# Reshaping a minibinder for DNA polymerase V

The starting design is an 83-residue minibinder that lays a strand and a helix against DNA polymerase V from Verrucomicrobiota (the sequence may cover just one domain). All structures and outcomes here are computed predictions, and no binding has been measured.

Target sequence: MRLTPESLGISNRTACFAVRVRGSSMIGAGILDGDLALLEKKKPREGQIVAALIDGECTLKRLIWDSRLGHVLRSENPDFADLRPVQDLTVQGVLVAIVRKVE

Starting binder: MVTTQRARLFLPGDPPTVIDIEIERRDEPDPDRIFVRARQVNPDGGEVEIELEADNLRDAFRVFARDFGIPPAVADAILDILQ

The predicted pose of the binder on its target:
């Protein structure tokens, strides 16, 4: 599953950017394919949904702290397994809103 | 001519906050006026409508969005998407 970058003219001063959601790994959080995810470049906290760079792809996951494993990235879809970062995890931003245009 | 853009916003939380937004722009009689309606879907909330001036739309929208708990950076981004 992959997020697609989208240029929206967002100011660099806001440190905010948008990506298009592709796939279904976060459907349990109400995030659907085609949604526009708004992200803020800031330090994440446990429980927040983040855009993370994993194997060259930017994807949305919930950031979870596990006492045995450390930080774990969790899909909000039971069909997807948790991902354990391999020390190359880079959080690109923290989800601050989903925008779904309505016709 | 009248153009209307509608969006549903989901702000993170458990449960997430869901807000319907409608932005209406009119070419006449006054193209500098923009109407914004917002209704919080969960919990069931009232509808708010305001009229904004185009010249200071960003600052005015930030104040309006604050009432719904929308941070200024997010308000800016929403407005950019819907313009």
């Amino acid at each position: 599953m992959r997020l697609t970058p989208e240029s929206l003219g967002i100011s660099n001063r806001t440190a905010c950017f948008a990506v298009r959601v592709r796939g279904s790994s976060m459907i349990g959080a109400g995030i659907l394919d085609g949604d526009l995810a708004l992200l803020e470049k800031k330090k994440p906290r446990e429980g927040q949904i983040v855009a993370a760079l994993i194997d060259g792809e930017c994807t949305l996951k919930r950031l979870i702290w596990d006492s045995r494993l450390g930080h774990v990235l969790r899909s909000e879809n039971p069909d997807f397994a948790d991902l354990r970062p391999v020390q190359d995890l880079t959080v690109q931003g923290v989800l601050v809103a989903i925008v779904r245009k309505v016709e | 001519m009248v153009t209307t853009q509608r969006a549903r916003l989901f702000l993170p939380g458990d449960p997430p906050t869901v807000i319907d937004i409608e932005i209406e722009r009119r070419d006449e009689p006054d193209p500098d006026r923009i109407f914004v309606r917002a209704r919080q879907v969960n919990p069931d909330g009232g509808e708010v409508e305001i009229e904004l001036e185009a010249d200071n739309l960003r600052d005015a929208f930030r104040v309006f969005a604050r009432d719904f708990g929308i941070p200024p950076a997010v308000a800016d981004a929403i407005l950019d998407i819907l313009q």

The binder's first strand pairs with the target through backbone hydrogen bonds, joining Arg6, Arg8 and Phe10 to target Val102, Arg100 and Ile98, respectively. Its second helix covers the hydrophobic target residues Leu36, Leu38, Val96 and Val99. Each candidate makes swaps in the incumbent, the best binder so far, and is compared with it.

## Asp80Ile

Asp80, on the binder's helix, grazes target Leu8. What does a hydrophobic isoleucine do here? The modelled interaction hardly changes, and the incumbent stays. Ile80 rests against target Leu8, Ile10 and Arg13, so extra contact is not automatically a gain.

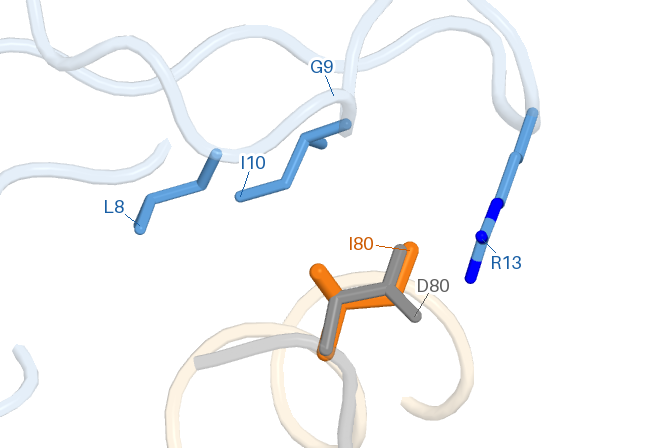
Asp80Ile, with the old side chain gray, the new one orange, and target Leu8, Ile10 and Arg13 blue. Only one of the repeated predictions is pictured each time, with dashes for its possible hydrogen bonds; the text follows the consensus of the predictions, so the two can differ.

## Ala7Met + Leu11Glu + Val74Arg + Ala77Asp

Binder Ala7 skims target residues 99–102, while Leu11, Val74 and Ala77 sit on target Ala97, Val96 and Leu38. How do a methionine and three charges fare? The modelled interaction gets far weaker. No reliable pose emerges, plausibly because burying charges on a hydrophobic surface is costly.

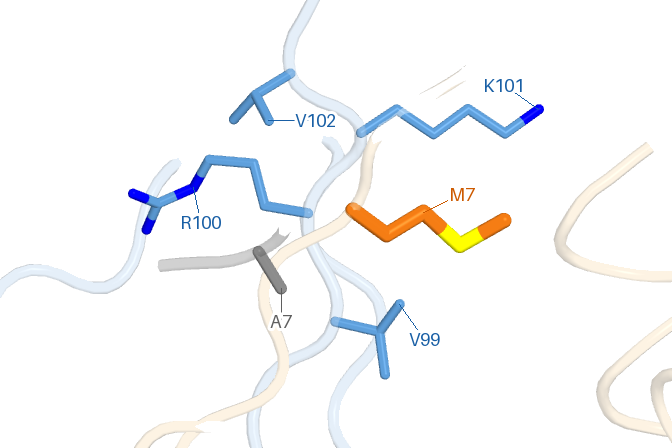
Ala7Met beside target Val99, Arg100, Lys101 and Val102.

## Phe10Tyr + Asp80Glu + Ile81Val + Leu82Ala

Binder Phe10 lies on target Ile98 and Arg100, and Ile81 on target Leu36 and Val99. Asp80 and Leu82 brush target Leu8 and Lys101. What if all four change? The result is a much weaker modelled interaction. Tyr10 hydrogen-bonds to target Arg100 and Glu80 forms a salt bridge with target Arg20, but the binder shifts and Ala77 leaves target Leu38. The polar gains may not repay the disturbed packing.

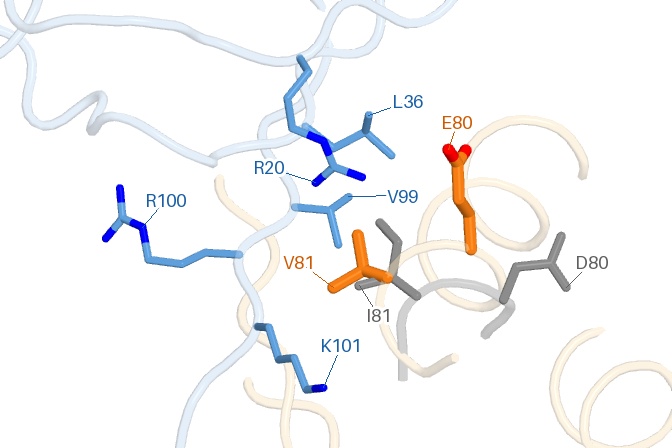
Ile81Val + Asp80Glu near target Arg20, Leu36 and Val99, with the old binder laid onto the new pose.

## Leu9Ile

Binder Leu9 leans on target Val99. Does moving its branch point matter? The modelled interaction holds level, and leucine stays. Ile9 merely grazes target Ile98, suggesting that the original contact is dispensable.

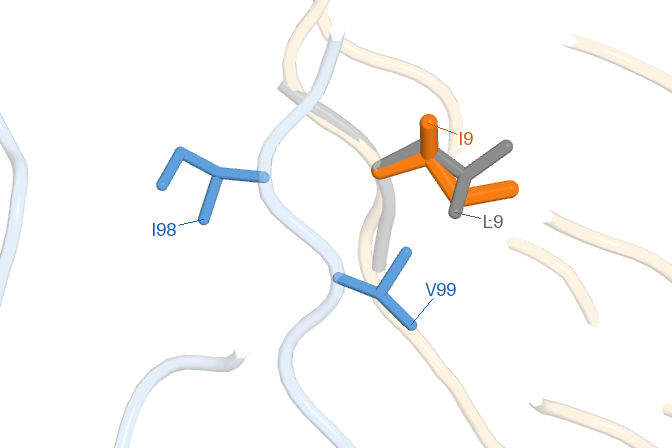
Leu9Ile beside target Ile98 and Val99.

## Ile81Leu

What about the reverse swap at helix residue Ile81, which covers target Leu36 and Val99? Modelled strength is about the same, so the incumbent stands. Leu81 meets target Ala18, Leu38 and Val99, with a backbone hydrogen bond to target Lys101. Either aliphatic shape seems to fit.

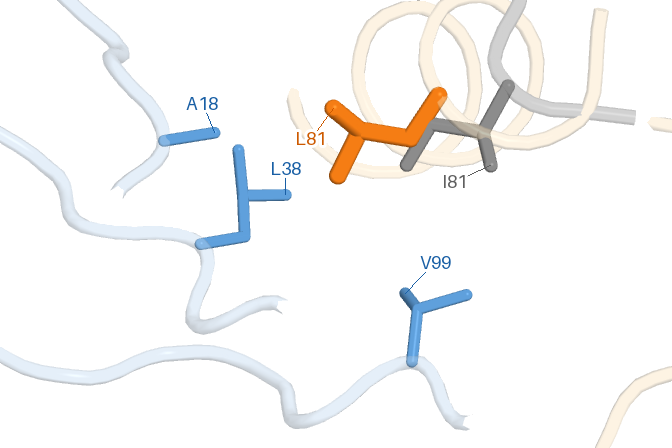
Ile81Leu near target Ala18, Leu38 and Val99, with the old binder laid onto the new pose.

## Ala7Gln + Leu9Phe + Ile78Thr + Asp80Ala

Binder Leu9 and Ile78 both press on target Val99, whereas Ala7 and Asp80 make only glancing contact. What follows from replacing them together? The modelled interaction weakens sharply. Gln7 reaches target Lys101 and Phe9 keeps target Val99, but Thr78 and Ala80 hold nothing steadily. Losing Ile78's hydrophobic bulk is a likely cause, though it is never tested alone.

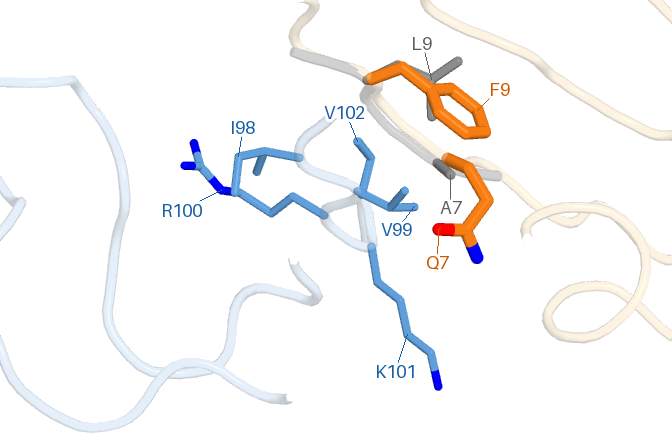
Ala7Gln + Leu9Phe beside target Val99 and Lys101.

## Val74Met

Helix residue Val74 sits on target Val96. How does a longer side chain do? It makes the modelled interaction far weaker. Met74 adds target Cys16 and Leu38, yet binder Pro12, Ala77 and Ile81 lose target Leu95, Leu38 and Val99, respectively. The extra length probably pushes the binder out of place.

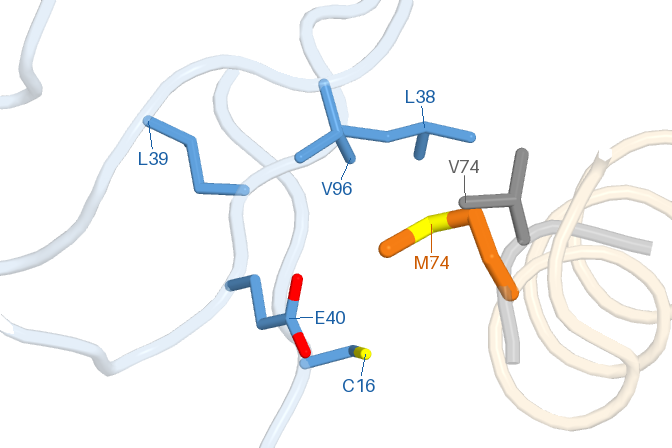
Val74Met near target Cys16, Leu38 and Val96, with the old binder laid onto the new pose.

## Ala7Trp

Strand residue Ala7 scarcely reaches target residues 99–102. What happens with a bulky tryptophan? The modelled interaction gets stronger, and this candidate becomes the incumbent. Trp7 lies across target Val99, Arg100 and Lys101, while binder Ala73 and Ile78 pick up target Thr14 and Ala97. The broad ring likely covers surface that alanine leaves exposed.

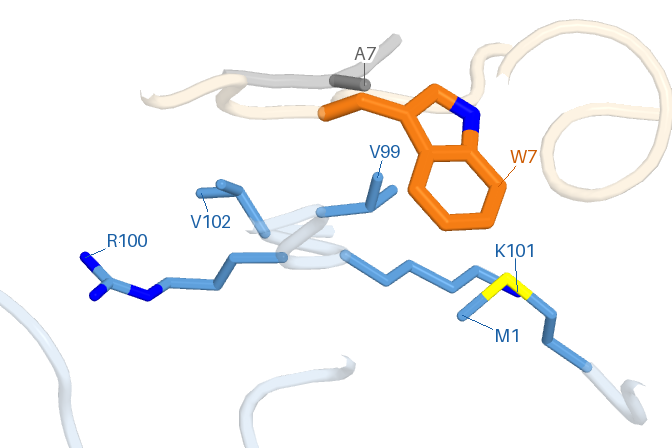
Ala7Trp beside target Val99, Arg100 and Lys101.

## Ile81Tyr

Binder Ile81 now rests on target Val99. How does a ring fare there? The modelled interaction gets weaker, so isoleucine stays. Tyr81 moves onto target Ala18, Leu36 and Leu38, and binder Ala73 and Ala77 lose target Thr14 and Leu38. Since leucine is tolerated, tyrosine may be too large or too polar.

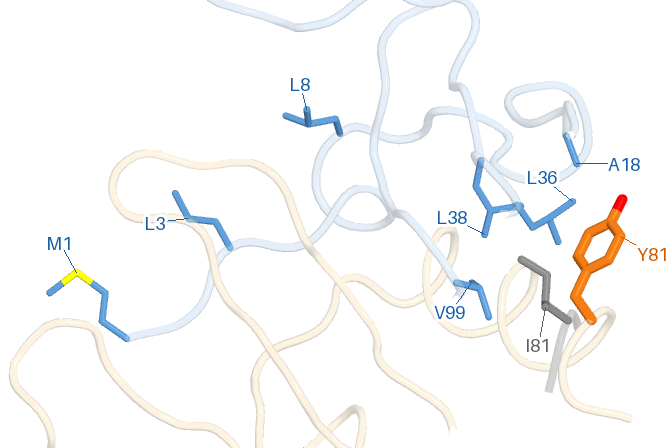
Ile81Tyr among target Ala18, Leu36, Leu38 and Val99.

## Arg6Tyr + Arg8His + Leu9Arg + Phe10Tyr

Binder Arg6, Arg8 and Phe10 make the strand pairing, and Leu9 touches target Val99. What do new side chains along this stretch bring? Modelled strength falls steeply, and the binder cannot be placed with confidence. A charge facing target Val99 is one suspect.

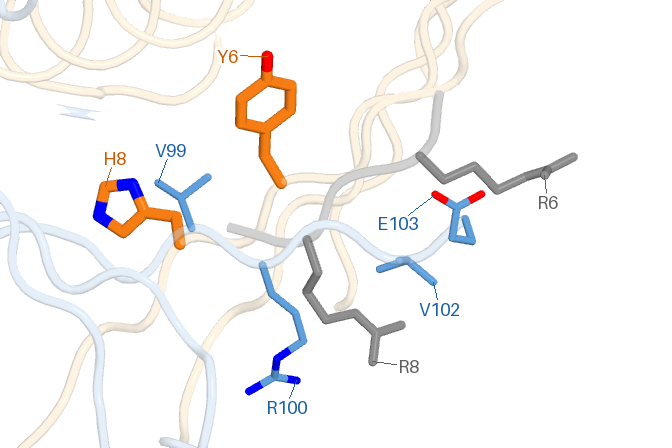
Arg6Tyr + Arg8His near target Arg100 and Val102, with the candidate laid onto the earlier pose.

## Arg8Gln + Pro12Phe + Ala73Asn + Ala77Gly

Binder Arg8 lies near the like-charged target Arg100, and loop residue Pro12 touches target Leu95 and Val96. Ala73 meets target Thr14, and Ala77 target Cys16 and Leu38. Where do these swaps lead? To a stronger modelled interaction, and all four are carried forward.

Gln8 keeps the strand pairing and touches target Val102. Phe12 spreads over target residues 95–98 and makes a backbone hydrogen bond with target Val96. Asn73 hydrogen-bonds to target Glu40, while Gly77 keeps little contact. Reduced repulsion may help, as may the backbone NH that proline lacks, but no single swap can be credited.

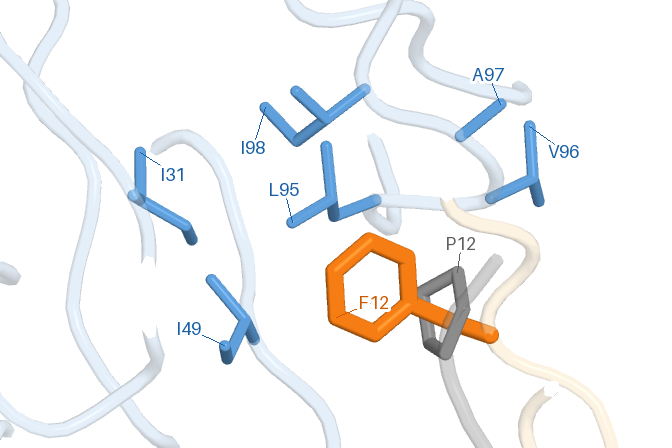
Pro12Phe beside target Leu95, Val96, Ala97 and Ile98.

## Phe10Thr + Phe12Lys + Asp32Thr + Asp80Pro

Both binder phenylalanines lie along the target strand, while neither aspartate has a lasting contact. What does replacing all four do? The modelled interaction is much the same, and the incumbent remains. Thr10 and Lys12 cover less surface but keep their backbone hydrogen bonds, which may matter more than the rings.

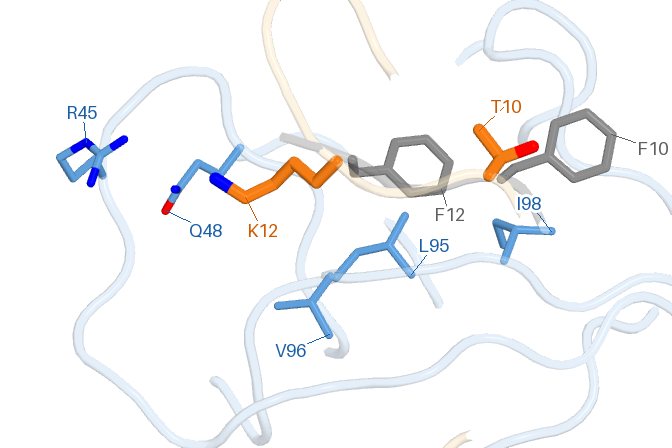
Phe12Lys + Phe10Thr near target Leu95, Val96 and Ile98, with the old binder laid onto the new pose.

## Val74Ile

Binder Val74 still sits on target Val96. Does one more carbon register? Modelled strength barely moves, so valine stays. Ile74 keeps the same contact, and its valine-like branching probably fits where methionine's length does not.

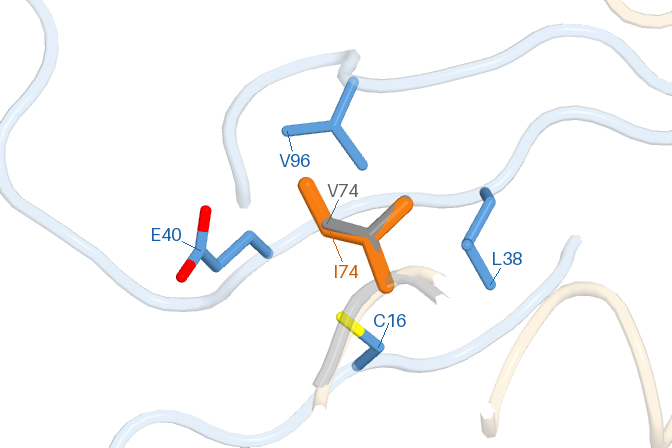
Val74Ile near target Cys16, Leu38 and Val96.

## Phe10Tyr + Phe12Tyr + Asp80Phe + Leu82Arg

Binder Phe10 and Phe12 share target Ile98, Asp80 is free, and Leu82 brushes target Val99. How does this combination turn out? The modelled interaction becomes much weaker. The tyrosines keep the backbone bonds and Phe80 finds target Ile10, but binder Ile78 and Ile81 both leave target Val99, which may explain the drop.

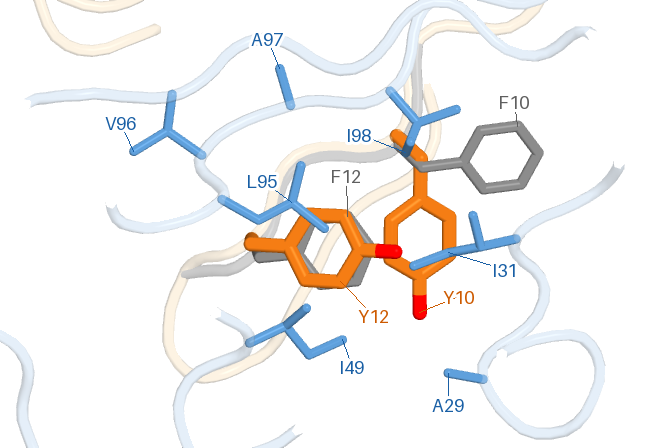
Phe12Tyr + Phe10Tyr near target Leu95, Val96 and Ile98.

## Phe10Thr

Binder Phe10 covers target Ile98 and Arg100. What if only this ring goes? The modelled interaction is essentially unchanged, and the swap is not kept. Thr10 retains the backbone bond to target Ile98, and binder Gln8 gains a hydrogen bond to target Arg100, perhaps offsetting the lost packing.

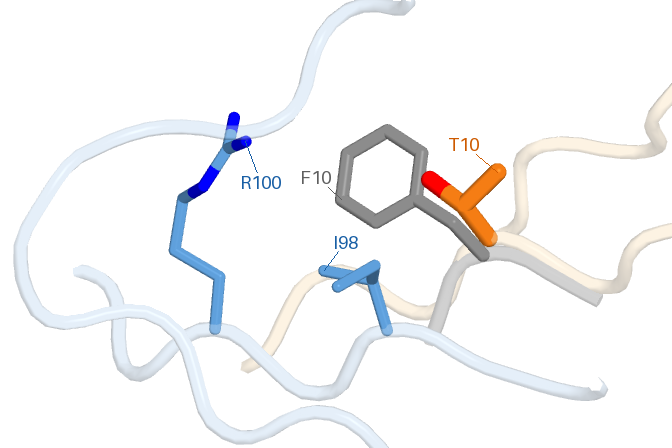
Phe10Thr beside target Ile98 and Arg100.

## Gln8Glu + Leu11Phe + Phe12Asp + Leu82Asn

Binder Gln8 pairs with target Arg100, Phe12 covers target residues 95–98, and Leu11 and Leu82 touch only lightly. What comes of two acids, a ring and an amide? A far weaker modelled interaction, with no dependable pose. Aspartate may suit the hydrophobic patch poorly, lacking the long nonpolar stem of the tolerated lysine.

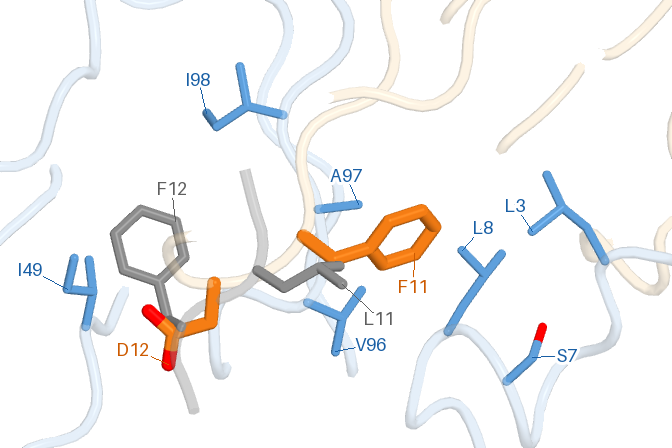
Phe12Asp + Leu11Phe near target Val96, Ala97 and Ile98.

## What the target asks of a binder

The best design carries Ala7Trp + Arg8Gln + Pro12Phe + Ala73Asn + Ala77Gly. Its interface is confidently predicted, and its modelled interaction is stronger than the starting design's.

Final binder: MVTTQRWQLFLFGDPPTVIDIEIERRDEPDPDRIFVRARQVNPDGGEVEIELEADNLRDAFRVFARDFGIPPNVADGILDILQ

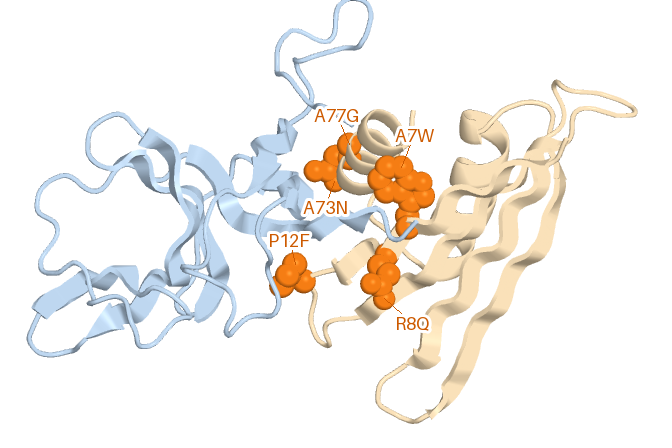
The final complex, with the target pale blue, the binder pale orange and the changed side chains as orange spheres.

The predictions favor backbone pairing from binder positions 6, 8, 10 and 12 to target Val102, Arg100, Ile98 and Val96. Tryptophan at binder position 7 is the one gain shown in isolation. A neutral residue at 8, a non-proline with some nonpolar reach at 12, and asparagine at 73 facing target Glu40 are supported only as a group, together with Gly77. Position 10 accepts phenylalanine or threonine.

On the helix, the predictions favor valine or isoleucine at 74, isoleucine retained at 78, and isoleucine or leucine at 81, covering the patch around target Val96 and Val99. They disfavor methionine at 74, tyrosine at 81, and combinations that put charges on this helix face or trade its packing for peripheral contacts.